# A minibinder against a MerR family regulator

The starting design was a helical minibinder of 79 residues, with its third helix lying across a largely hydrophobic face of the target. That target was a MerR family DNA-binding transcriptional regulator from Bacillaceae, or possibly one domain of it.

Target: MLGKGIFTIGELVQKSGVSIRTLRYYDSIDLLKPSDYTEGGHGLYSNEDLTILQNIKVITVSRFVAKRN

Starting binder: PDLLEKMSEKVRKEHESIMDEMAELLKKKPELGSKIKIFALAYGILAEIEEEYEGDEEVSDEEILEILSEYREELKALQ

Structure prediction before any mutation:
Amino acid sequence: MLGKGIFTIGELVQKSGVSIRTLRYYDSIDLLKPSDYTEGGHGLYSNEDLTILQNIKVITVSRFVAKRN
Amino acid sequence: PDLLEKMSEKVRKEHESIMDEMAELLKKKPELGSKIKIFALAYGILAEIEEEYEGDEEVSDEEILEILSEYREELKALQ
């Protein structure tokens, strides 16, 4: 059950380092959308979402090094 | 971010096309490892384009389109 929404967008930014503008853009183009919402209508993201975001920066850095060499 | 505003309409349309393809592929690839690879490409496109504009204020559409072309090839490999 990887789809449980437990992180706000702010918590995702804080824990992953991916900017809020990037996350909002991903939501707007249906690339990465909240799996749940608070009573106030704020989007909630899952542990799977956080895992993805934490891993993409490491992979992106590796691609930069490989390409620049 | 401001990067999307800096891109010409031609470049912006090509970037949107690639993102649409990624979104469609994600529907077909539910595995976490596959999703990570797809999202890494999406994130890397913006990061690489942003670095290109920061390093050279006279970046041509051709240079950006070449970057997008390389990512499109990698996306094909994930199909």

On that helix, binder I36, F39, A40 and Y43 formed the center of the interface. Around them, salt bridges reached target E48, R63, K67 and R68.

Every structure and binding effect here was computed, not observed. I compare each binder mutant with the best design up to that point, the template, which changed only where I say so.

## I36D, A42V and A47L

The first mutant combined I to D at position 36, A to V at position 42 and A to L at position 47. I36 had rested on target I52 and N55, A42 had grazed target Y26 and L31, and A47 had met target F64.

With these mutations, the binder was predicted to hold the target far less firmly. No reliable binding arrangement emerged. I suspect the charge placed against a hydrophobic surface, though no mutation was tested alone.

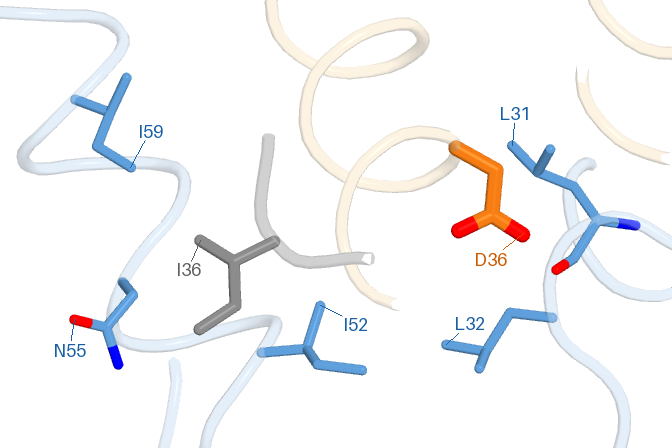
I to D at position 36, overlaid on the earlier pose, with the old side chain gray, the new orange, and target L31, L32, I52, N55 and I59 blue. Dashes in these pictures mark polar contacts in a single prediction; the text follows the consensus of the predictions, so the two can differ.

## P1D and M22Y

Next came P to D at position 1 and M to Y at position 22. P1 had leaned on target R21, while M22 had brushed target L31.

Per the model, the pair probably impaired recognition. D1 found no lasting partner despite the nearby arginine, and Y22 still only brushed target L31. Losing the proline's contact may have contributed.

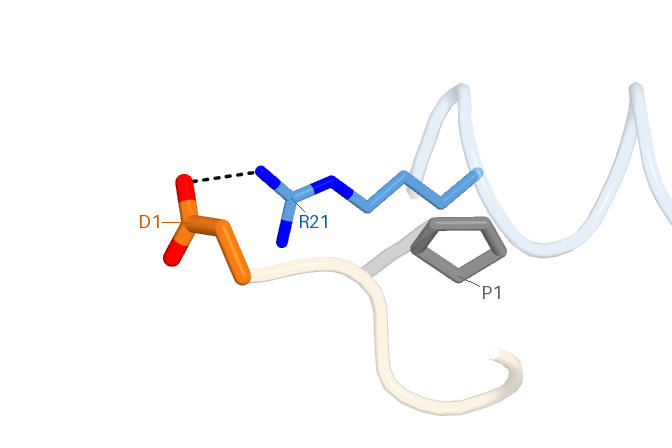
P to D at position 1 near target R21, with the old binder overlaid on the new pose.

## F39P and E51D

F to P at position 39 came with E to D at position 51. F39 had sat against target L31, L32 and I52, and E51 had paired with target R68.

The predicted effect was strongly unfavorable for binding. The binder could not be placed reliably, plausibly because proline disrupts helices, though the shorter acid may have mattered too.

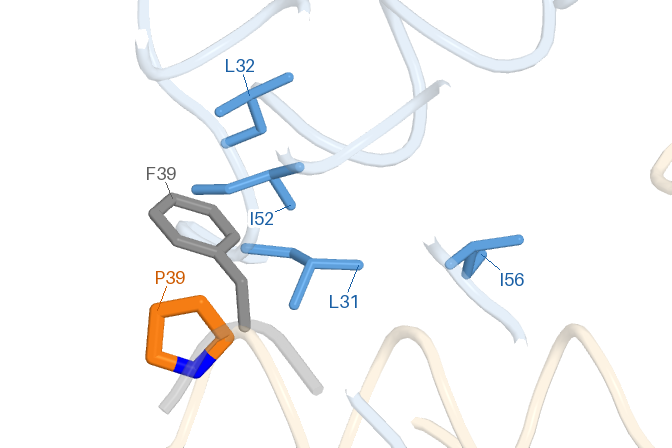
F to P at position 39, with target L31, L32, I52 and I56.

## F39I

F to I at position 39 replaced that same ring, on target L31, L32 and I52, with a branched aliphatic chain.

As I read the prediction, this was a gain for binding, and it became the template. I39 touched target I52 and newly reached I56, so its compact shape may have suited that patch better.

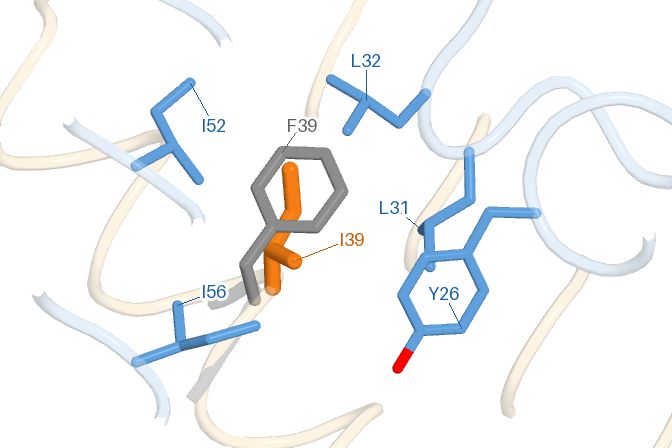
F to I at position 39, with target Y26, L31, L32, I52 and I56.

## I38V and G44S

This mutant carried I to V at position 38 and G to S at position 44. I38 had no lasting target contact, and G44 had skimmed target T60.

With both, the modelled binder held on about as firmly. S44 hydrogen-bonded to target T60 and binder I39 picked up target L31, but those extra contacts brought no clear benefit.

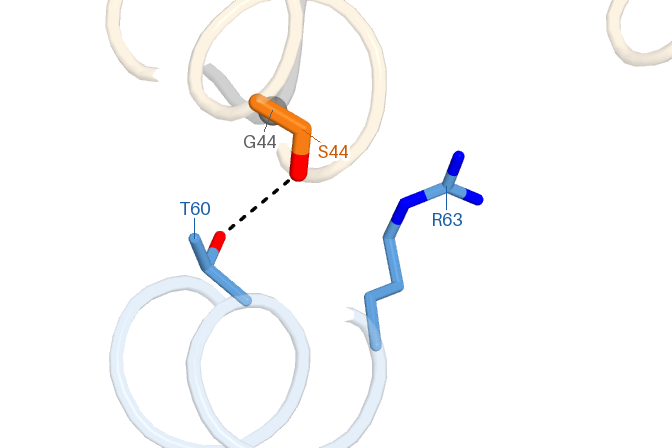
G to S at position 44, with target T60 and R63.

## A23D

A to D at position 23 changed a small residue nestled against target L31.

By the model's account, this probably impaired recognition severely. D23 only grazed target D30 and L31. A carboxylate likely fitted poorly beside a leucine and another acid.

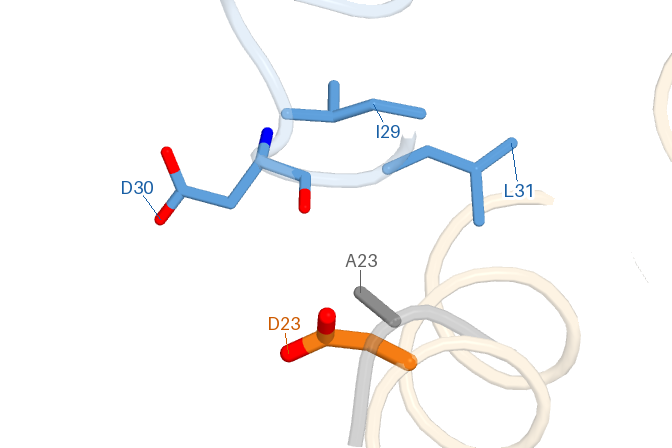
A to D at position 23, with target I29, D30 and L31.

## L32I

L to I at position 32 moved the branch point of a side chain touching target E48 and I52.

The computed effect was roughly neutral for binding. I32 kept target E48 and traded I52 for T51, apparently an even exchange.

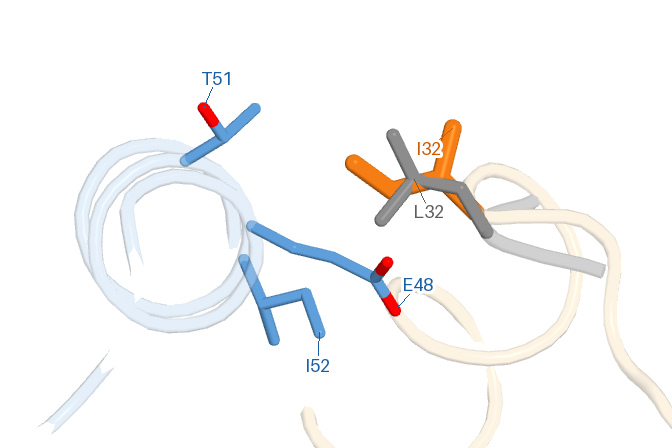
L to I at position 32, with target E48, T51 and I52.

## A23D and Y71L

A to D at position 23 returned alongside Y to L at position 71. A23 had rested on target L31, and Y71 had lightly touched target R63 in this template.

I read this prediction as a large loss for binding. No trustworthy complex emerged. The aspartate had been damaging alone, so the leucine's share remained unclear.

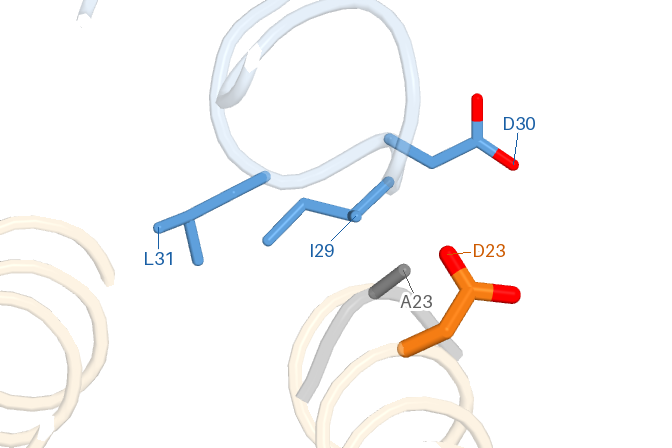
A to D at position 23, beside target I29, D30 and L31.

## A40V

A to V at position 40 enlarged a residue facing target I56 and I59.

With valine, the binder was expected to hold the target less firmly. V40 kept both partners and binder I39 gained target L31, but binder Y43 lost target K57. The extra bulk may have nudged the helix.

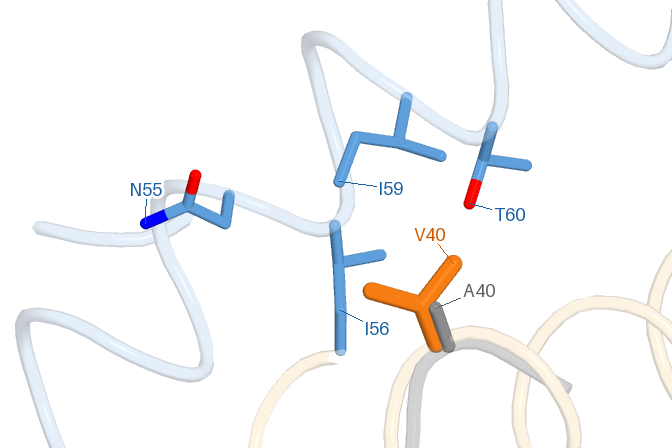
A to V at position 40, with target N55, I56, I59 and T60.

## D2E and E52D

Then came D to E at position 2 and E to D at position 52. D2 had just reached target R21, and E52 had no regular partner on the target.

Per the model, these swaps probably left recognition intact. Binder P1 gained target Y25, but neither new acid engaged the target steadily, which may be why their lengths mattered little.

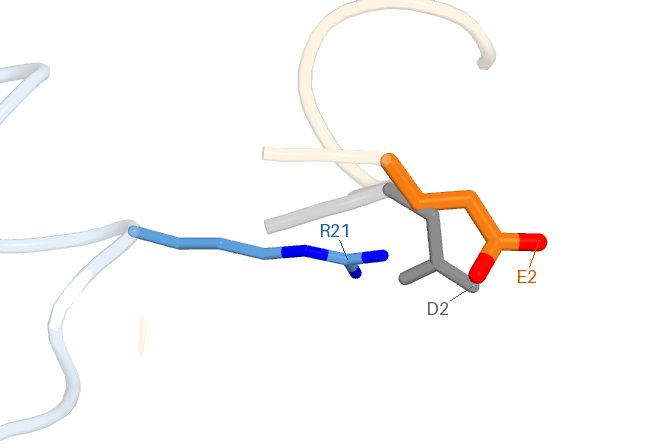
D to E at position 2, with target R21.

## L46M and A47V

L to M at position 46 accompanied A to V at position 47. L46 had grazed target Y25, and A47 had lain against target F64.

The predicted effect was favorable for binding, and both mutations entered the template. M46 reached target T22, V47 spanned target T60 and F64, and binder I39 gained target L31. Fuller packing probably helped, though I cannot divide the credit.

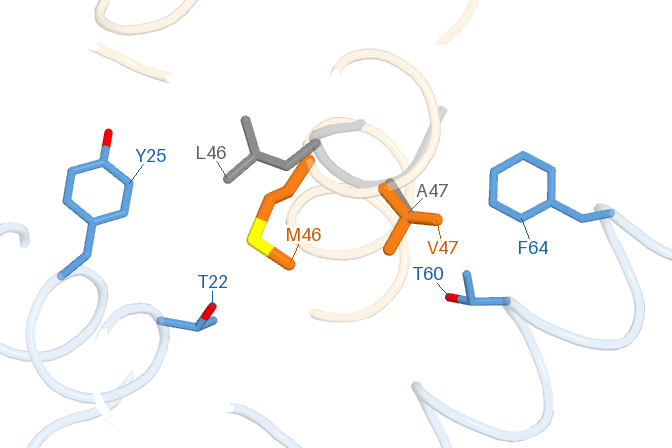
L to M at position 46 and A to V at position 47, with target T22, Y25, T60 and F64.

## M19L and E51P

This mutant paired M to L at position 19 with E to P at position 51. M19 had touched target I29, while E51 lacked a steady target partner in this template.

To my eye, the prediction showed a heavy loss for binding. The binder's placement became uncertain. Another proline within the third helix was the likelier cause, though it was not isolated.

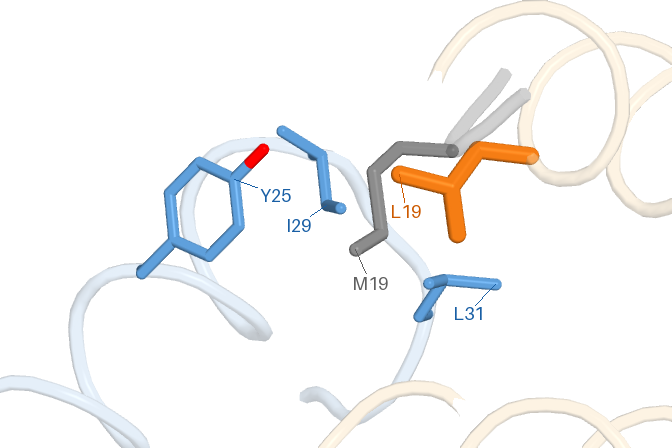
M to L at position 19, with target Y25, I29 and L31.

## M22Q and E48Y

M to Q at position 22 joined E to Y at position 48. M22 had skimmed target L31, and E48 had lain on target F64 while pairing with K67.

With these changes, the computed hold on the target was much weaker. No dependable pose remained. Removing the salt bridge may have hurt, as may making position 22 polar.

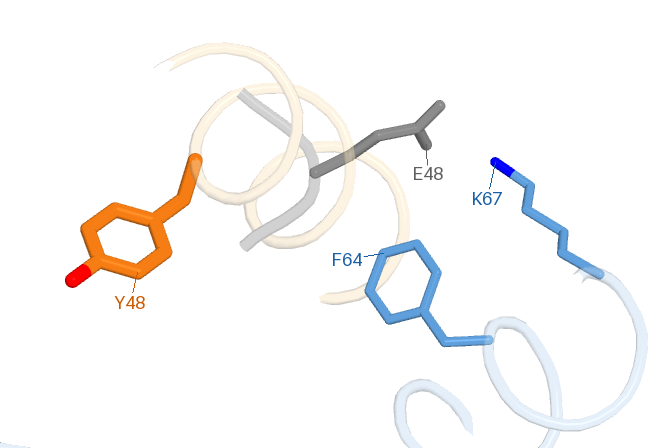
E to Y at position 48, overlaid on the earlier pose, with target F64 and K67.

## Y43L, M46L and V47A

Y to L at position 43 came with two reversions, M to L at position 46 and V to A at position 47. Y43 had contacted target V18, T22, I56, K57 and T60, with a backbone hydrogen bond to Y26. M46 had met target T22, and V47 target T60 and F64.

According to the model, recognition probably suffered greatly. No convincing complex formed. Since the reversions alone would have restored an earlier, workable template, losing the tyrosine's broad reach was the likely main cause.

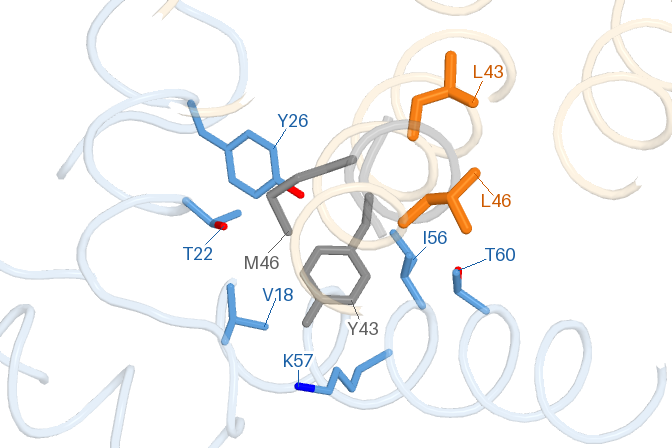
Y to L at position 43 and M to L at position 46, with target V18, T22, Y26, I56, K57 and T60.

## I39L

I to L at position 39 reshaped a side chain that by then touched target L31, L32, I52 and I56.

The modelled effect was unfavorable for binding. L39 kept those partners and added target Y26, including a backbone hydrogen bond. However, binder D2 lost a salt bridge to target R21, and binder V47 lost target T60. The local fit may have come at the expense of the overall seating.

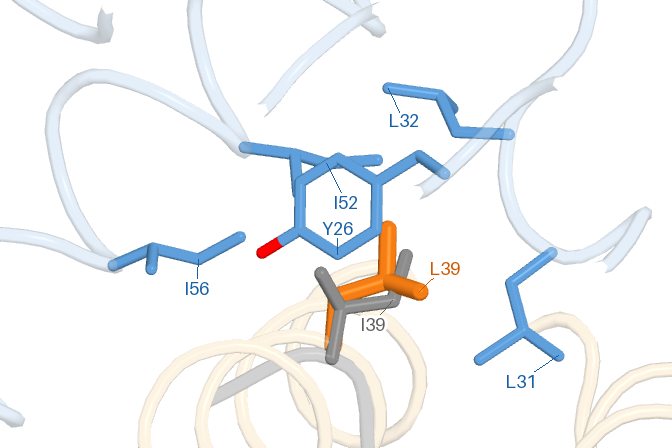
I to L at position 39, with target Y26, L31, L32, I52 and I56.

## Y71I and E74N

Y to I at position 71 and E to N at position 74 changed two partners of target R63. Y71 had supplied packing and a hydrogen bond, and E74 a salt bridge.

The way I see it, this was a major predicted loss for binding. The binder had no well-defined position, perhaps because the arginine had lost both its aromatic and its acidic partner.

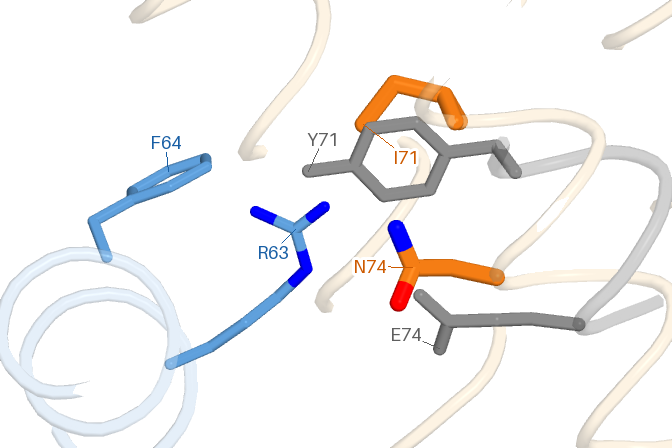
Y to I at position 71 and E to N at position 74, with target R63 and F64.

## E5D

E to D at position 5 shortened a residue with no sustained target contact.

With aspartate, the binder was predicted to hold on about as firmly. D5 also stayed clear of the target, presumably leaving the interface undisturbed.

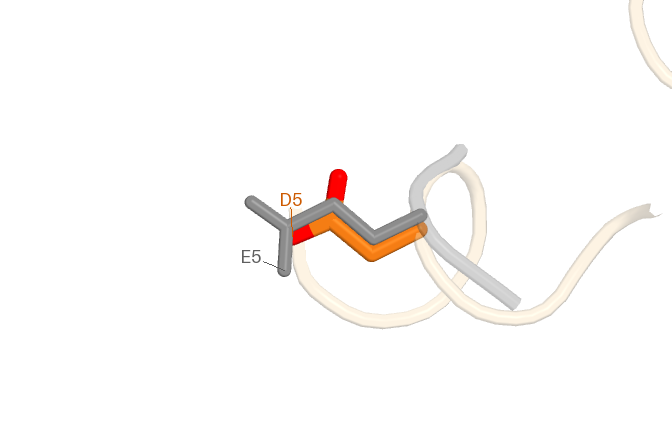
E to D at position 5, with no target residue near enough to draw.

## E16D, L26A and G44S

This mutant combined E to D at position 16, L to A at position 26 and G to S at position 44. E16 had no steady target partner, L26 had rested on target L31, and G44 had grazed target T60 and F64.

Per the model, the combination probably enhanced recognition, and it became the template. S44 hydrogen-bonded to target T60 and met F64, while D16 brushed target Y25 and A26 brushed target L31. Binder A23 settled on target L31, and binder K27 and E51 gained salt bridges to target D30 and R68, although binder K35 lost its bridge to target E48.

The binder may have reseated. S44 had already appeared in a neutral mutant, so I cannot credit it alone.

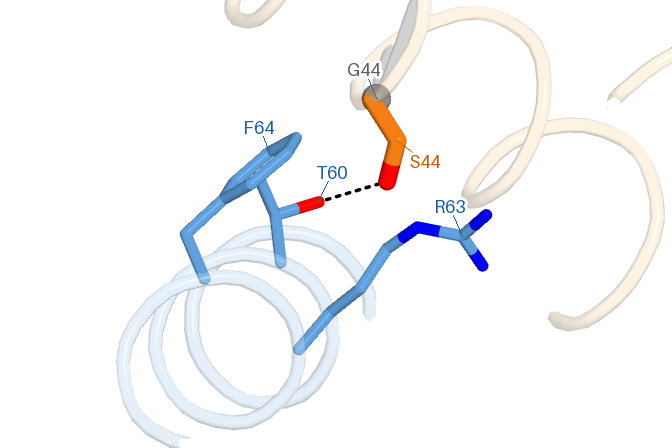
G to S at position 44, with target T60, R63 and F64.

## L32N and A40F

L to N at position 32 accompanied A to F at position 40. Binder L32 had touched target E48 and I52, and A40 had faced target I56 and I59.

The computed effect was sharply unfavorable for binding. N32 merely grazed target E48. F40 added target T60 and binder A42 gained target Y26, but binder K35 and I36 lost target I52 and N55, respectively. Crowding at position 40 and lost hydrophobic contact at position 32 could both have contributed.

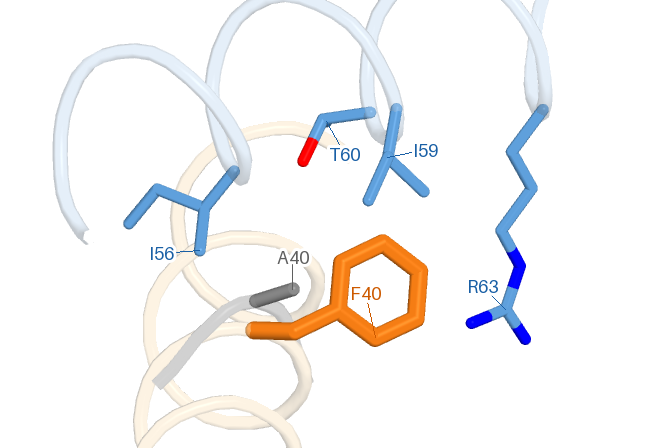
A to F at position 40, with target I56, I59, T60 and R63.

## What this target wants from a binder

The best design overall: PDLLEKMSEKVRKEHDSIMDEMAELAKKKPELGSKIKIIALAYSIMVEIEEEYEGDEEVSDEEILEILSEYREELKALQ

It carried F to I at position 39, L to M at position 46, A to V at position 47, E to D at position 16, L to A at position 26 and G to S at position 44. Its predicted binding was far better than the starting design's, and its interface was modelled with confidence.

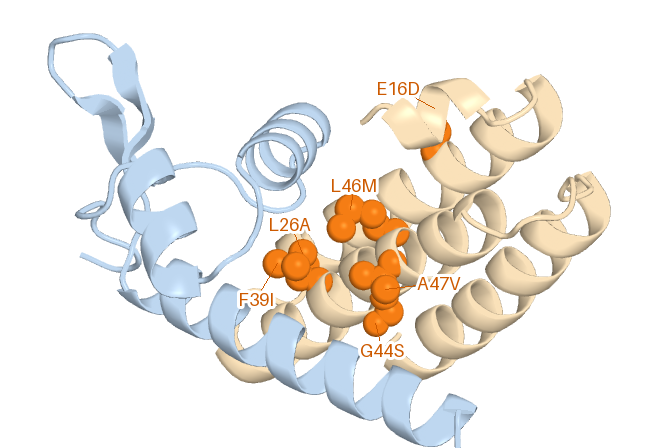
The final complex, with the target pale blue, the binder pale orange and the mutated side chains as orange spheres.

The predictions favored a hydrophobic stripe along the binder's third helix, with L32, I36, I39 and A40 covering target I52, I56 and I59. Isoleucine outperformed phenylalanine and leucine at position 39, position 40 did best small, and position 43 favored its far-reaching tyrosine. Binder S44, M46 and V47, each adopted with other mutations, added contacts with target T22, T60 and F64.

At the rim, the favored design matched charges: binder D2, E48, E51 and E74 met target R21, K67, R68 and R63, respectively. Binder Y71 also held target R63, and binder K27 met target D30.

The predictions argued against an acid at binder position 23 and bulk at position 40. With less certainty, because those mutations came in groups, they also argued against charge at position 36, proline in the third helix, and removing the partners of target R63 and K67.